Mutations in a helical minibinder against a bacterial DUF4440 domain-containing protein

The starting design was a 73-residue minibinder that sat with two helices against its target, a bacterial DUF4440 domain-containing protein. All structures and changes in binding were computed, not measured.

Target sequence: MNTSDLELAIAKEEKLLEAMQTNNIELLDRLLHDELLFHTPDGQTVTKAMDLNNYRSGHVNWRTLTPSDRMIHQIGDNIIVAVTVEIQGNYFGQEINGKFRYLRVWKQFHDDWKVIAGSVVVISST

Starting binder sequence: HRLFRILVRRMKRTVQRSQIVITTLIFALGFAIQQIGDDDEDEIEAIEAALNEAQRANRRAERMLRELEELEQ

Backbone model:
């Protein structure tokens, strides 16, 4: 993977975290593929519509999202990202303070990249 | 002396694993509330009570970890 593709992948990942942190539904809608499937920490499969509905609910407030330990592999028109995100926030009235390990697949569609699959597990929590 | 430190570390790991399980359940309960909607107040109230209990369990676990760390001093 060349340096410009790596920089693009990091920029897309930062935009995604920004959208999550600001509850920017329009930006999330542009970054997420309509056919996205995502696994939550408990093993449920969530669609794009359910994920957007979660952020639209007013019950998700990620105050800080701090990425670390990022691994990025390019496979053709797909980019695979593994990243740890330390989260401080509130989720349905519950304070969340923990580290979560995300796996995401971005795929190129014309001039745009969209998340087509992902999962998250809890690494640590307080 | 050595046995004591081994036991404290094992207790700390056990408590930390419980926090992971509790946080996982908090996410599951949040999605459950979304699936129910606004027209079943009894189910929503039960899930909210479960969420509050999960958070209290996490806070107890954190206090236990701090006490275990003090025992190592």

Helix 1 supplied most of the interface. Binder Q19, I20 and T23 lay along the target's C-terminal stretch, V122 to T126, and binder F27 sat among target P41, W62, Y91 and F100. Further along, binder F31 met target T40, V46 and N54. From helix 2, L51 and Q55 rested against target Q94. Each step was made from, and compared with, the best design so far, called the reference.

Step 1. Under T23S+L51K, the predicted affinity moved downward. Binder T23 had touched target F100, V122 and S125, with a hydrogen bond to S125, and binder L51 had leaned on target Q94. The variant could not be placed reliably, so the loss of a methyl group and the arrival of a charge could not be weighed separately.

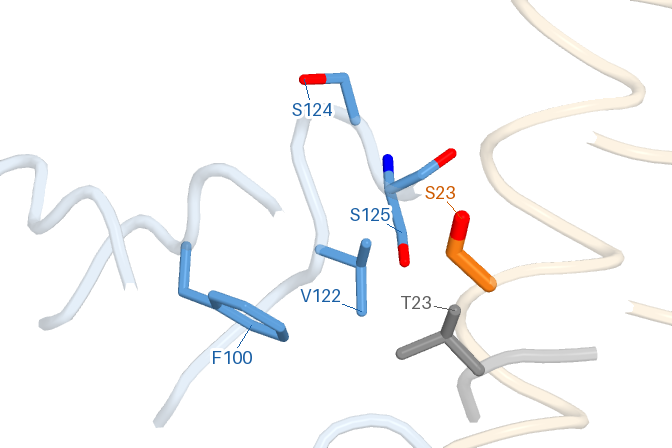
Binder T23S, with the old side chain in gray, the new one in orange, and target F100, V122, S124 and S125 in blue. Each close-up shows one of several predicted models, with close polar atoms joined by dashes; some don't hold up in repeat predictions, and the text doesn't count them.

Step 2. With T23S alone, recognition of the target was predicted to continue essentially unaltered. Serine still touched target V122, but the contacts with F100 and S125, including the hydrogen bond, were gone. These appeared dispensable, which pointed to L51K as the likelier liability in step 1. The starting design remained the reference.

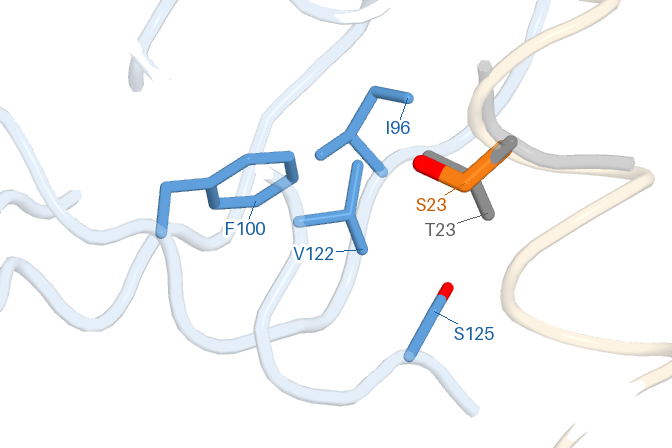
Binder T23S with target I96, F100, V122 and S125.

Step 3. Checked in silico, Q19D+L51V looked like a downgrade. Binder Q19 had reached target S125 and T126, and binder L51 target Q94, but no dependable arrangement emerged for the variant. Both replacements are shorter and less favorable in a helix, so either could have been responsible.

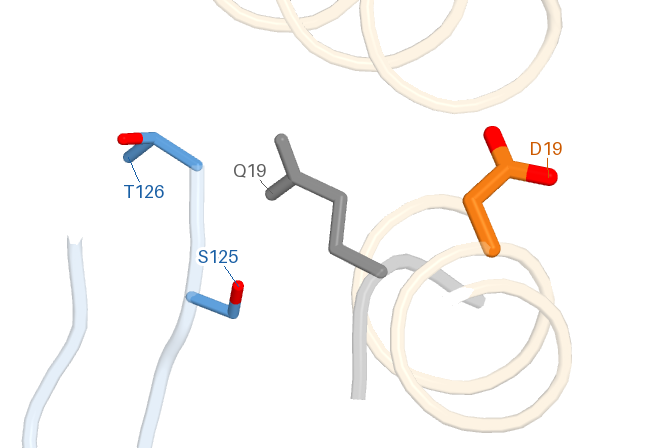
Binder Q19D, overlaid on the reference pose, with target S125 and T126.

Step 4. I26L+Q34K was modelled as probably a worse binder. Binder I26 had lain against target Y91 and Q94, and binder Q34 against target N54 and F92. The variant's position on the target was uncertain, leaving open whether the altered branching, the added positive charge or both were at fault.

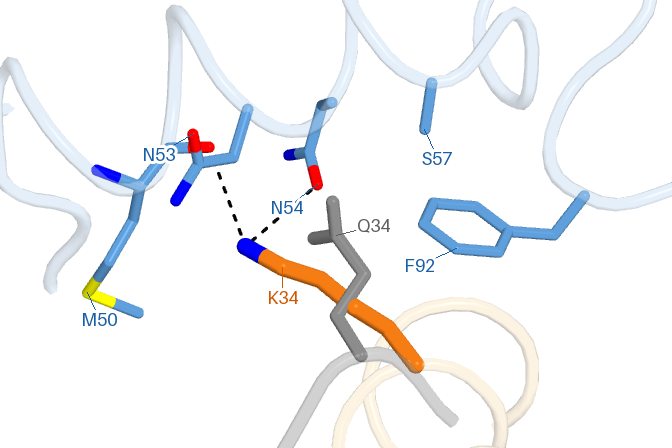
Binder Q34K with target M50, N53, N54, S57 and F92.

Step 5. Under T23R, the computed affinity fell. Threonine had fitted against target F100, V122 and S125, whereas the arginine variant found no well-defined binding mode. Since serine was tolerated, this partly nonpolar site probably accepted small residues but not a long, charged one.

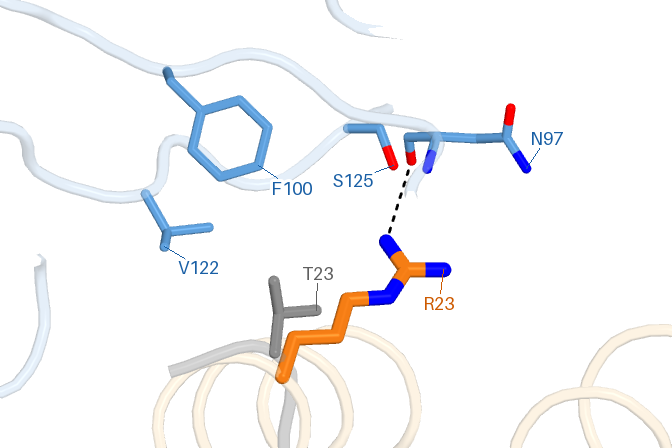
Binder T23R with target N97, F100, V122 and S125.

Step 6. With N52L, recognition was expected to improve. Both asparagine and leucine only grazed target Q94, and binder Q34 lost its contact with target N54, so the contacts did not explain the gain. Leucine favors helices more than asparagine does and may have steadied helix 2. N52L was carried forward.

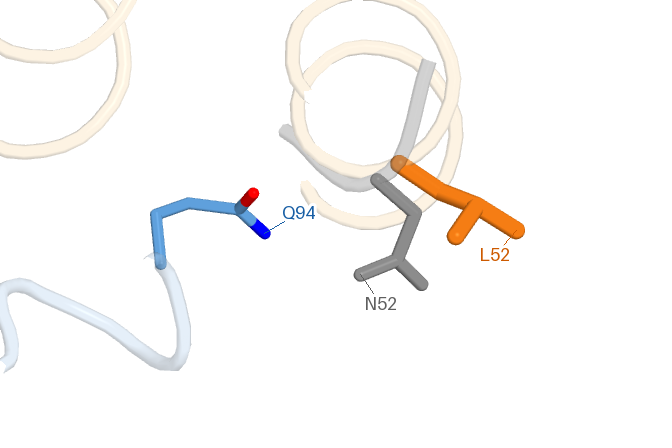
Binder N52L with target Q94.

Step 7. In silico, F27M appeared to be a downgrade. Methionine kept the contacts with target P41, Y91 and F100, and its backbone hydrogen-bonded to Y91, but it did not reach target W62. Binder F31, which in the new reference lay on target Q44, V46 and M50, traded Q44 and M50 for T40 and N54. A flexible chain probably filled this aromatic pocket less well than a flat ring.

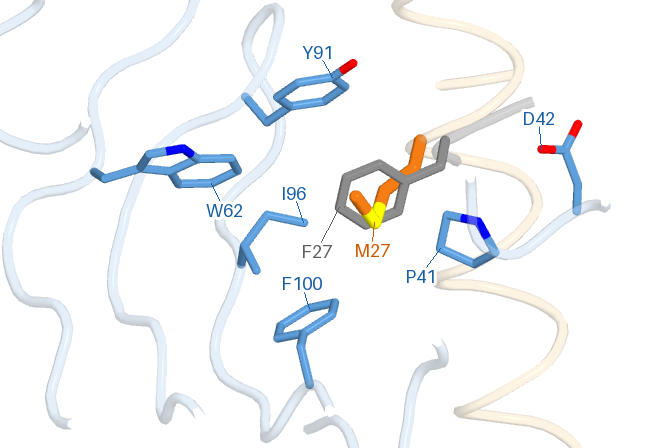
Binder F27M with target P41, W62, Y91 and F100.

Step 8. G30Y was predicted to give a far worse binder. Binder G30 had only brushed target Y91 and F92, and with tyrosine no trustworthy complex was obtained. The absence of a side chain probably let helix 1 approach these aromatic residues closely, leaving little room for a bulky ring.

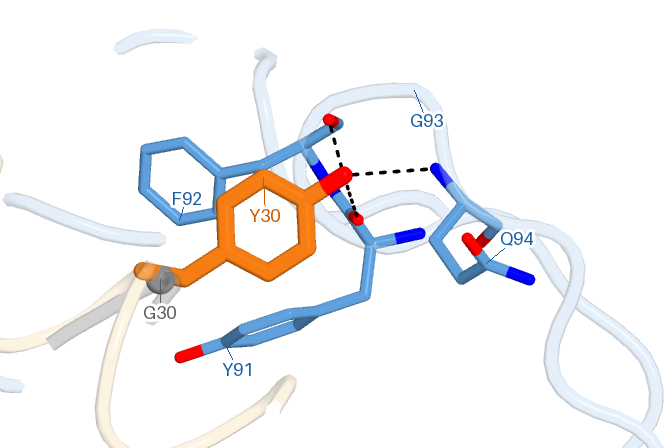
Binder G30Y with target Y91, F92, G93 and Q94.

Step 9. Under F31S, the modelled affinity declined. The phenyl ring had covered target Q44, V46 and M50, whereas serine made only glancing contact with target T40, D42, Q44 and Y91. The likely cost was the loss of hydrophobic burial against the valine and methionine, which a small hydroxyl-bearing side chain cannot supply.

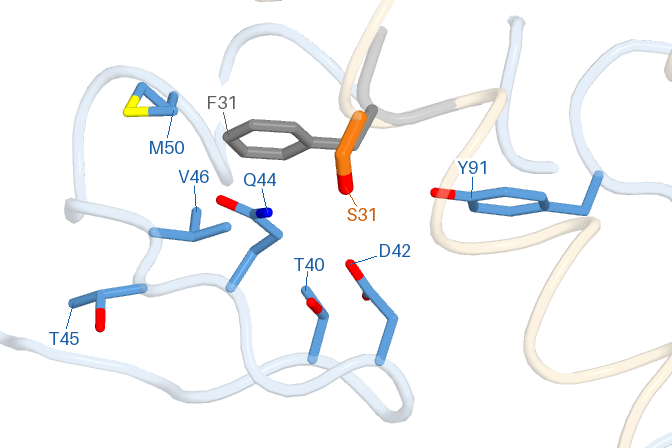
Binder F31S with target T40, D42, Q44, V46, M50 and Y91.

Step 10. Once N58K was made, predicted recognition improved. Binder N58 had made no persistent contact, but lysine formed hydrogen bonds to the backbone of target E95 and T126. Its length presumably let the amino group reach carbonyl oxygens in two separate target segments, giving helix 2 another anchor. N58K joined N52L in the reference.

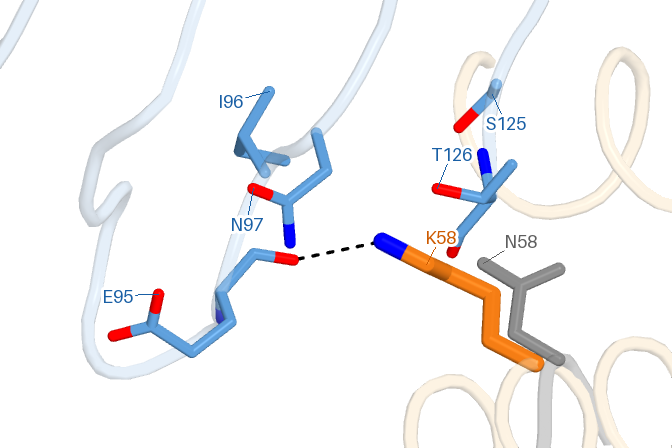
Binder N58K with target E95, I96, N97, S125 and T126.

Step 11. Evaluated computationally, L51M+E62Q looked like an upgrade. Binder M51 kept leucine's contact with target Q94 and added target F92, an aromatic partner well suited to methionine. Binder E62 had scarcely met target T126, whereas Q62 rested on it and hydrogen-bonded to its backbone, perhaps because an amide can donate a hydrogen bond and a carboxylate cannot. Neither mutation was isolated, and both were retained.

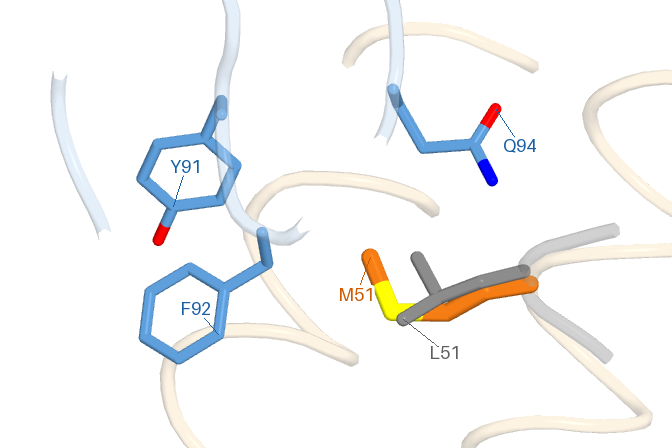
Binder L51M with target Y91, F92 and Q94.

Step 12. I26T+F31D was computed to be a much worse binder. In the reference, binder I26 touched target Q94, and binder F31 target Q44, V46 and M50; the variant had no reliable placement. Both mutations made hydrophobic positions polar, and a carboxylate beside valine and methionine would probably be costly to bury, but this step alone could not divide the blame.

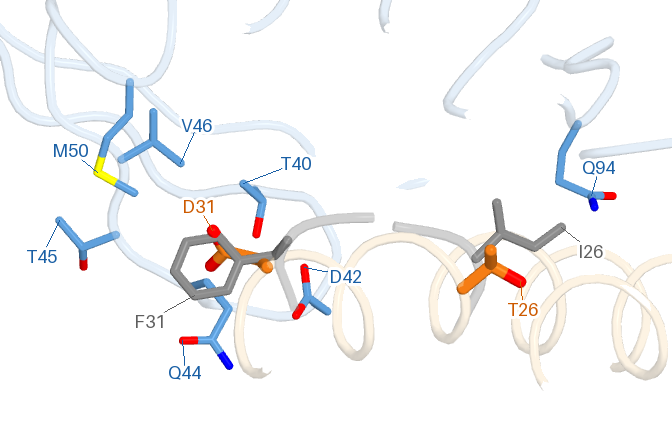
Binder I26T+F31D, overlaid on the reference pose, with target Q44, V46, M50 and Q94.

Step 13. Under L52Y, the predicted affinity hardly moved. Tyrosine, like leucine, merely skimmed target Q94, while binder K58 exchanged its hydrogen bond to the target E95 backbone for one to target S125. This peripheral position evidently had room for a ring but gained nothing from it. The reference kept L52.

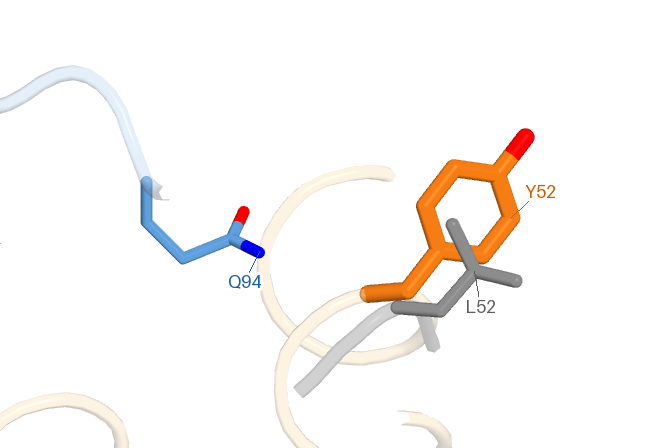
Binder L52Y with target Q94.

Step 14. With Q34H, recognition was predicted to deteriorate. In the current reference, binder Q34 lay against target M50 and hydrogen-bonded to its backbone and to target N54. Histidine touched target N53, N54 and S57 but made neither bond, and binder F31 again left target Q44 and M50 for T40 and N54. The rigid ring probably could not reproduce the reach and geometry of the glutamine amide.

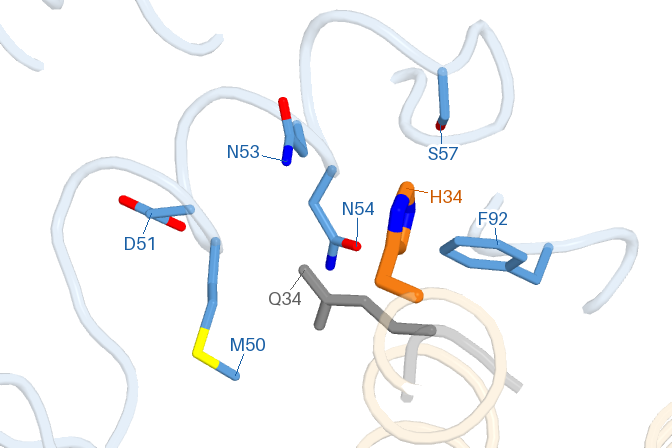
Binder Q34H with target M50, N53, N54 and S57.

Step 15. Checked alone in silico, I26T looked like a downgrade. Threonine preserved the contact with target Q94, although binder Q19 lost target S125, so the local contacts explained little. Reduced hydrophobicity or helix stability may have mattered. The decline was smaller than in step 12, suggesting that F31D had added harm of its own.

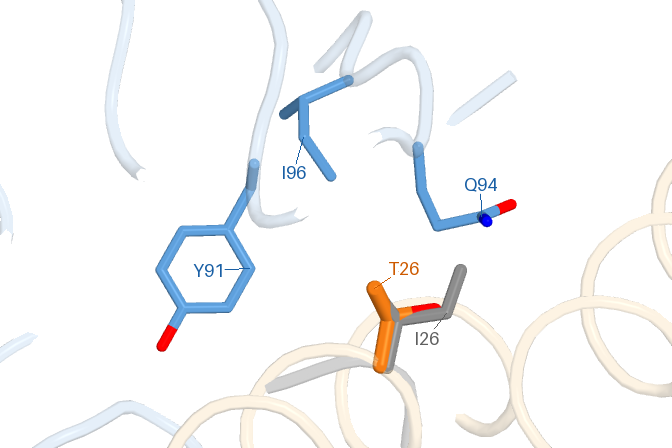
Binder I26T with target Y91, Q94 and I96.

Step 16. F27Y was modelled as a far worse binder. Tyrosine retained target P41, Y91 and F100 and the backbone hydrogen bond to Y91 but, like methionine, lost target W62. Binder K58 also switched from target E95 to S125. These changes were modest for so large a decline; plausibly the pocket offered the added hydroxyl neither space nor a polar partner.

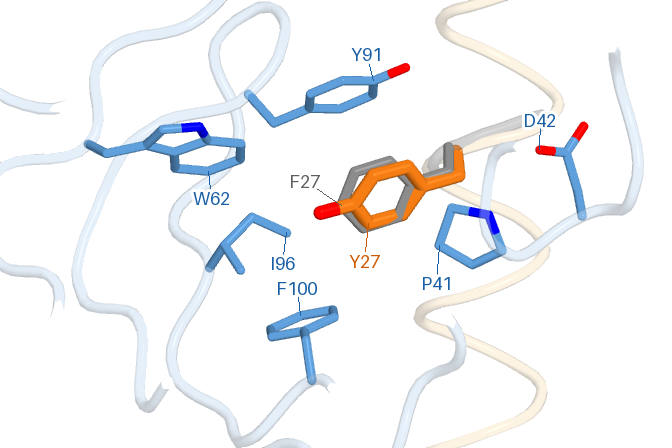
Binder F27Y with target P41, W62, Y91 and F100.

Step 17. Under L52N+A54L, the computed affinity moved upward. The restored binder N52 now hydrogen-bonded to target Q94, while binder position 54 made no lasting target contact before or after. Binder T24 gained target P41, binder K58 moved from target E95 to S125, and binder M51 lost target F92. L54 may have supported the helix as L52 had, freeing position 52 for a polar contact, but the two effects were not separated. The pair was carried forward, undoing N52L.

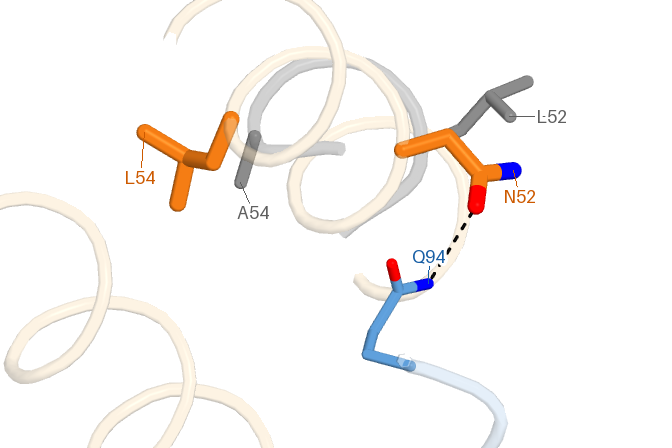
Binder L52N+A54L with target Q94.

Step 18. With Q34N+Q55R, recognition was expected to worsen. The shorter binder N34 kept the hydrogen bond to target N54 and touched target F92, but lost target M50. Binder R55 replaced glutamine's bond to the target E95 backbone with one to the G93 backbone and lay against target Q94. Binder N52 lost its bond to that residue, binder I26 gained target Y91, and binder F31 shifted as in step 14. Either mutation could have caused the decline.

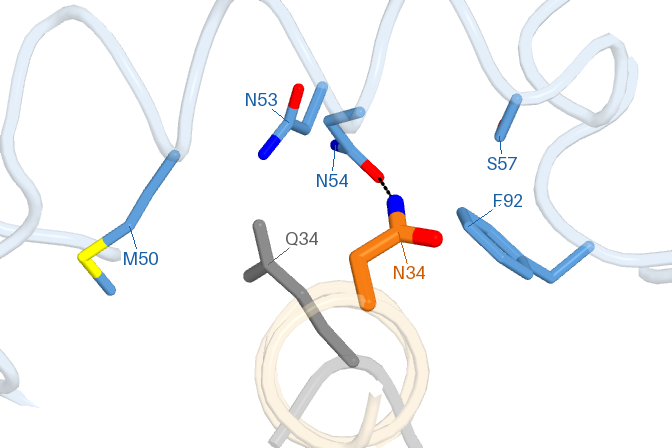
Binder Q34N with target M50, N53, N54, S57 and F92.

The best design overall was that of step 17, which differed from the start by L51M+A54L+N58K+E62Q. It was predicted to bind far better than the starting design, and its interface was modelled with confidence.

Final binder sequence: HRLFRILVRRMKRTVQRSQIVITTLIFALGFAIQQIGDDDEDEIEAIEAAMNELQRAKRRAQRMLRELEELEQ

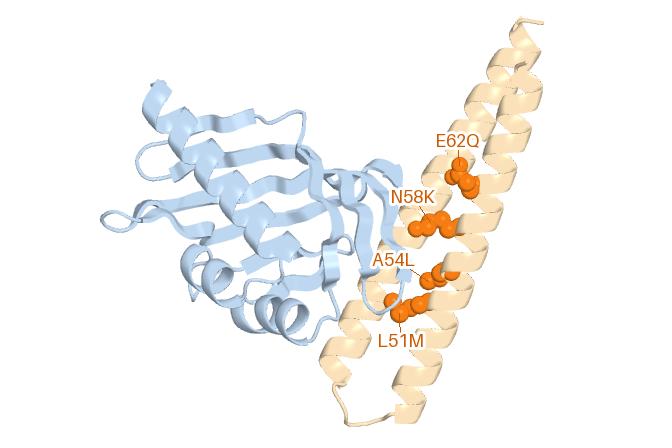
The final complex, with the target in pale blue, the binder in pale orange and the side chains that differ from the start as orange spheres.

Against this target, the predictions favored a closely fitted hydrophobic face on binder helix 1. Position 27 called for phenylalanine, in the pocket of target P41, W62, Y91 and F100, and position 31 for another, over target V46 and M50. Around them, the preferred binder residues were isoleucine at 26, glycine at 30, threonine or serine at 23, and glutamine at 34, which bridged target M50 and N54.

On helix 2, the predictions favored side chains able to reach the target's polar edge, most clearly lysine at binder position 58, near target S125 and T126. Binder M51 with Q62, and N52 with L54, were supported only as pairs, and binder Q55 supplied a hydrogen bond to the target E95 backbone. The predictions argued against arginine at binder position 23, threonine at 26, methionine at 27, small polar or acidic residues at 31, histidine at 34 and probably lysine at 51. Among single mutations, they most strongly disfavored tyrosine at 27 or 30.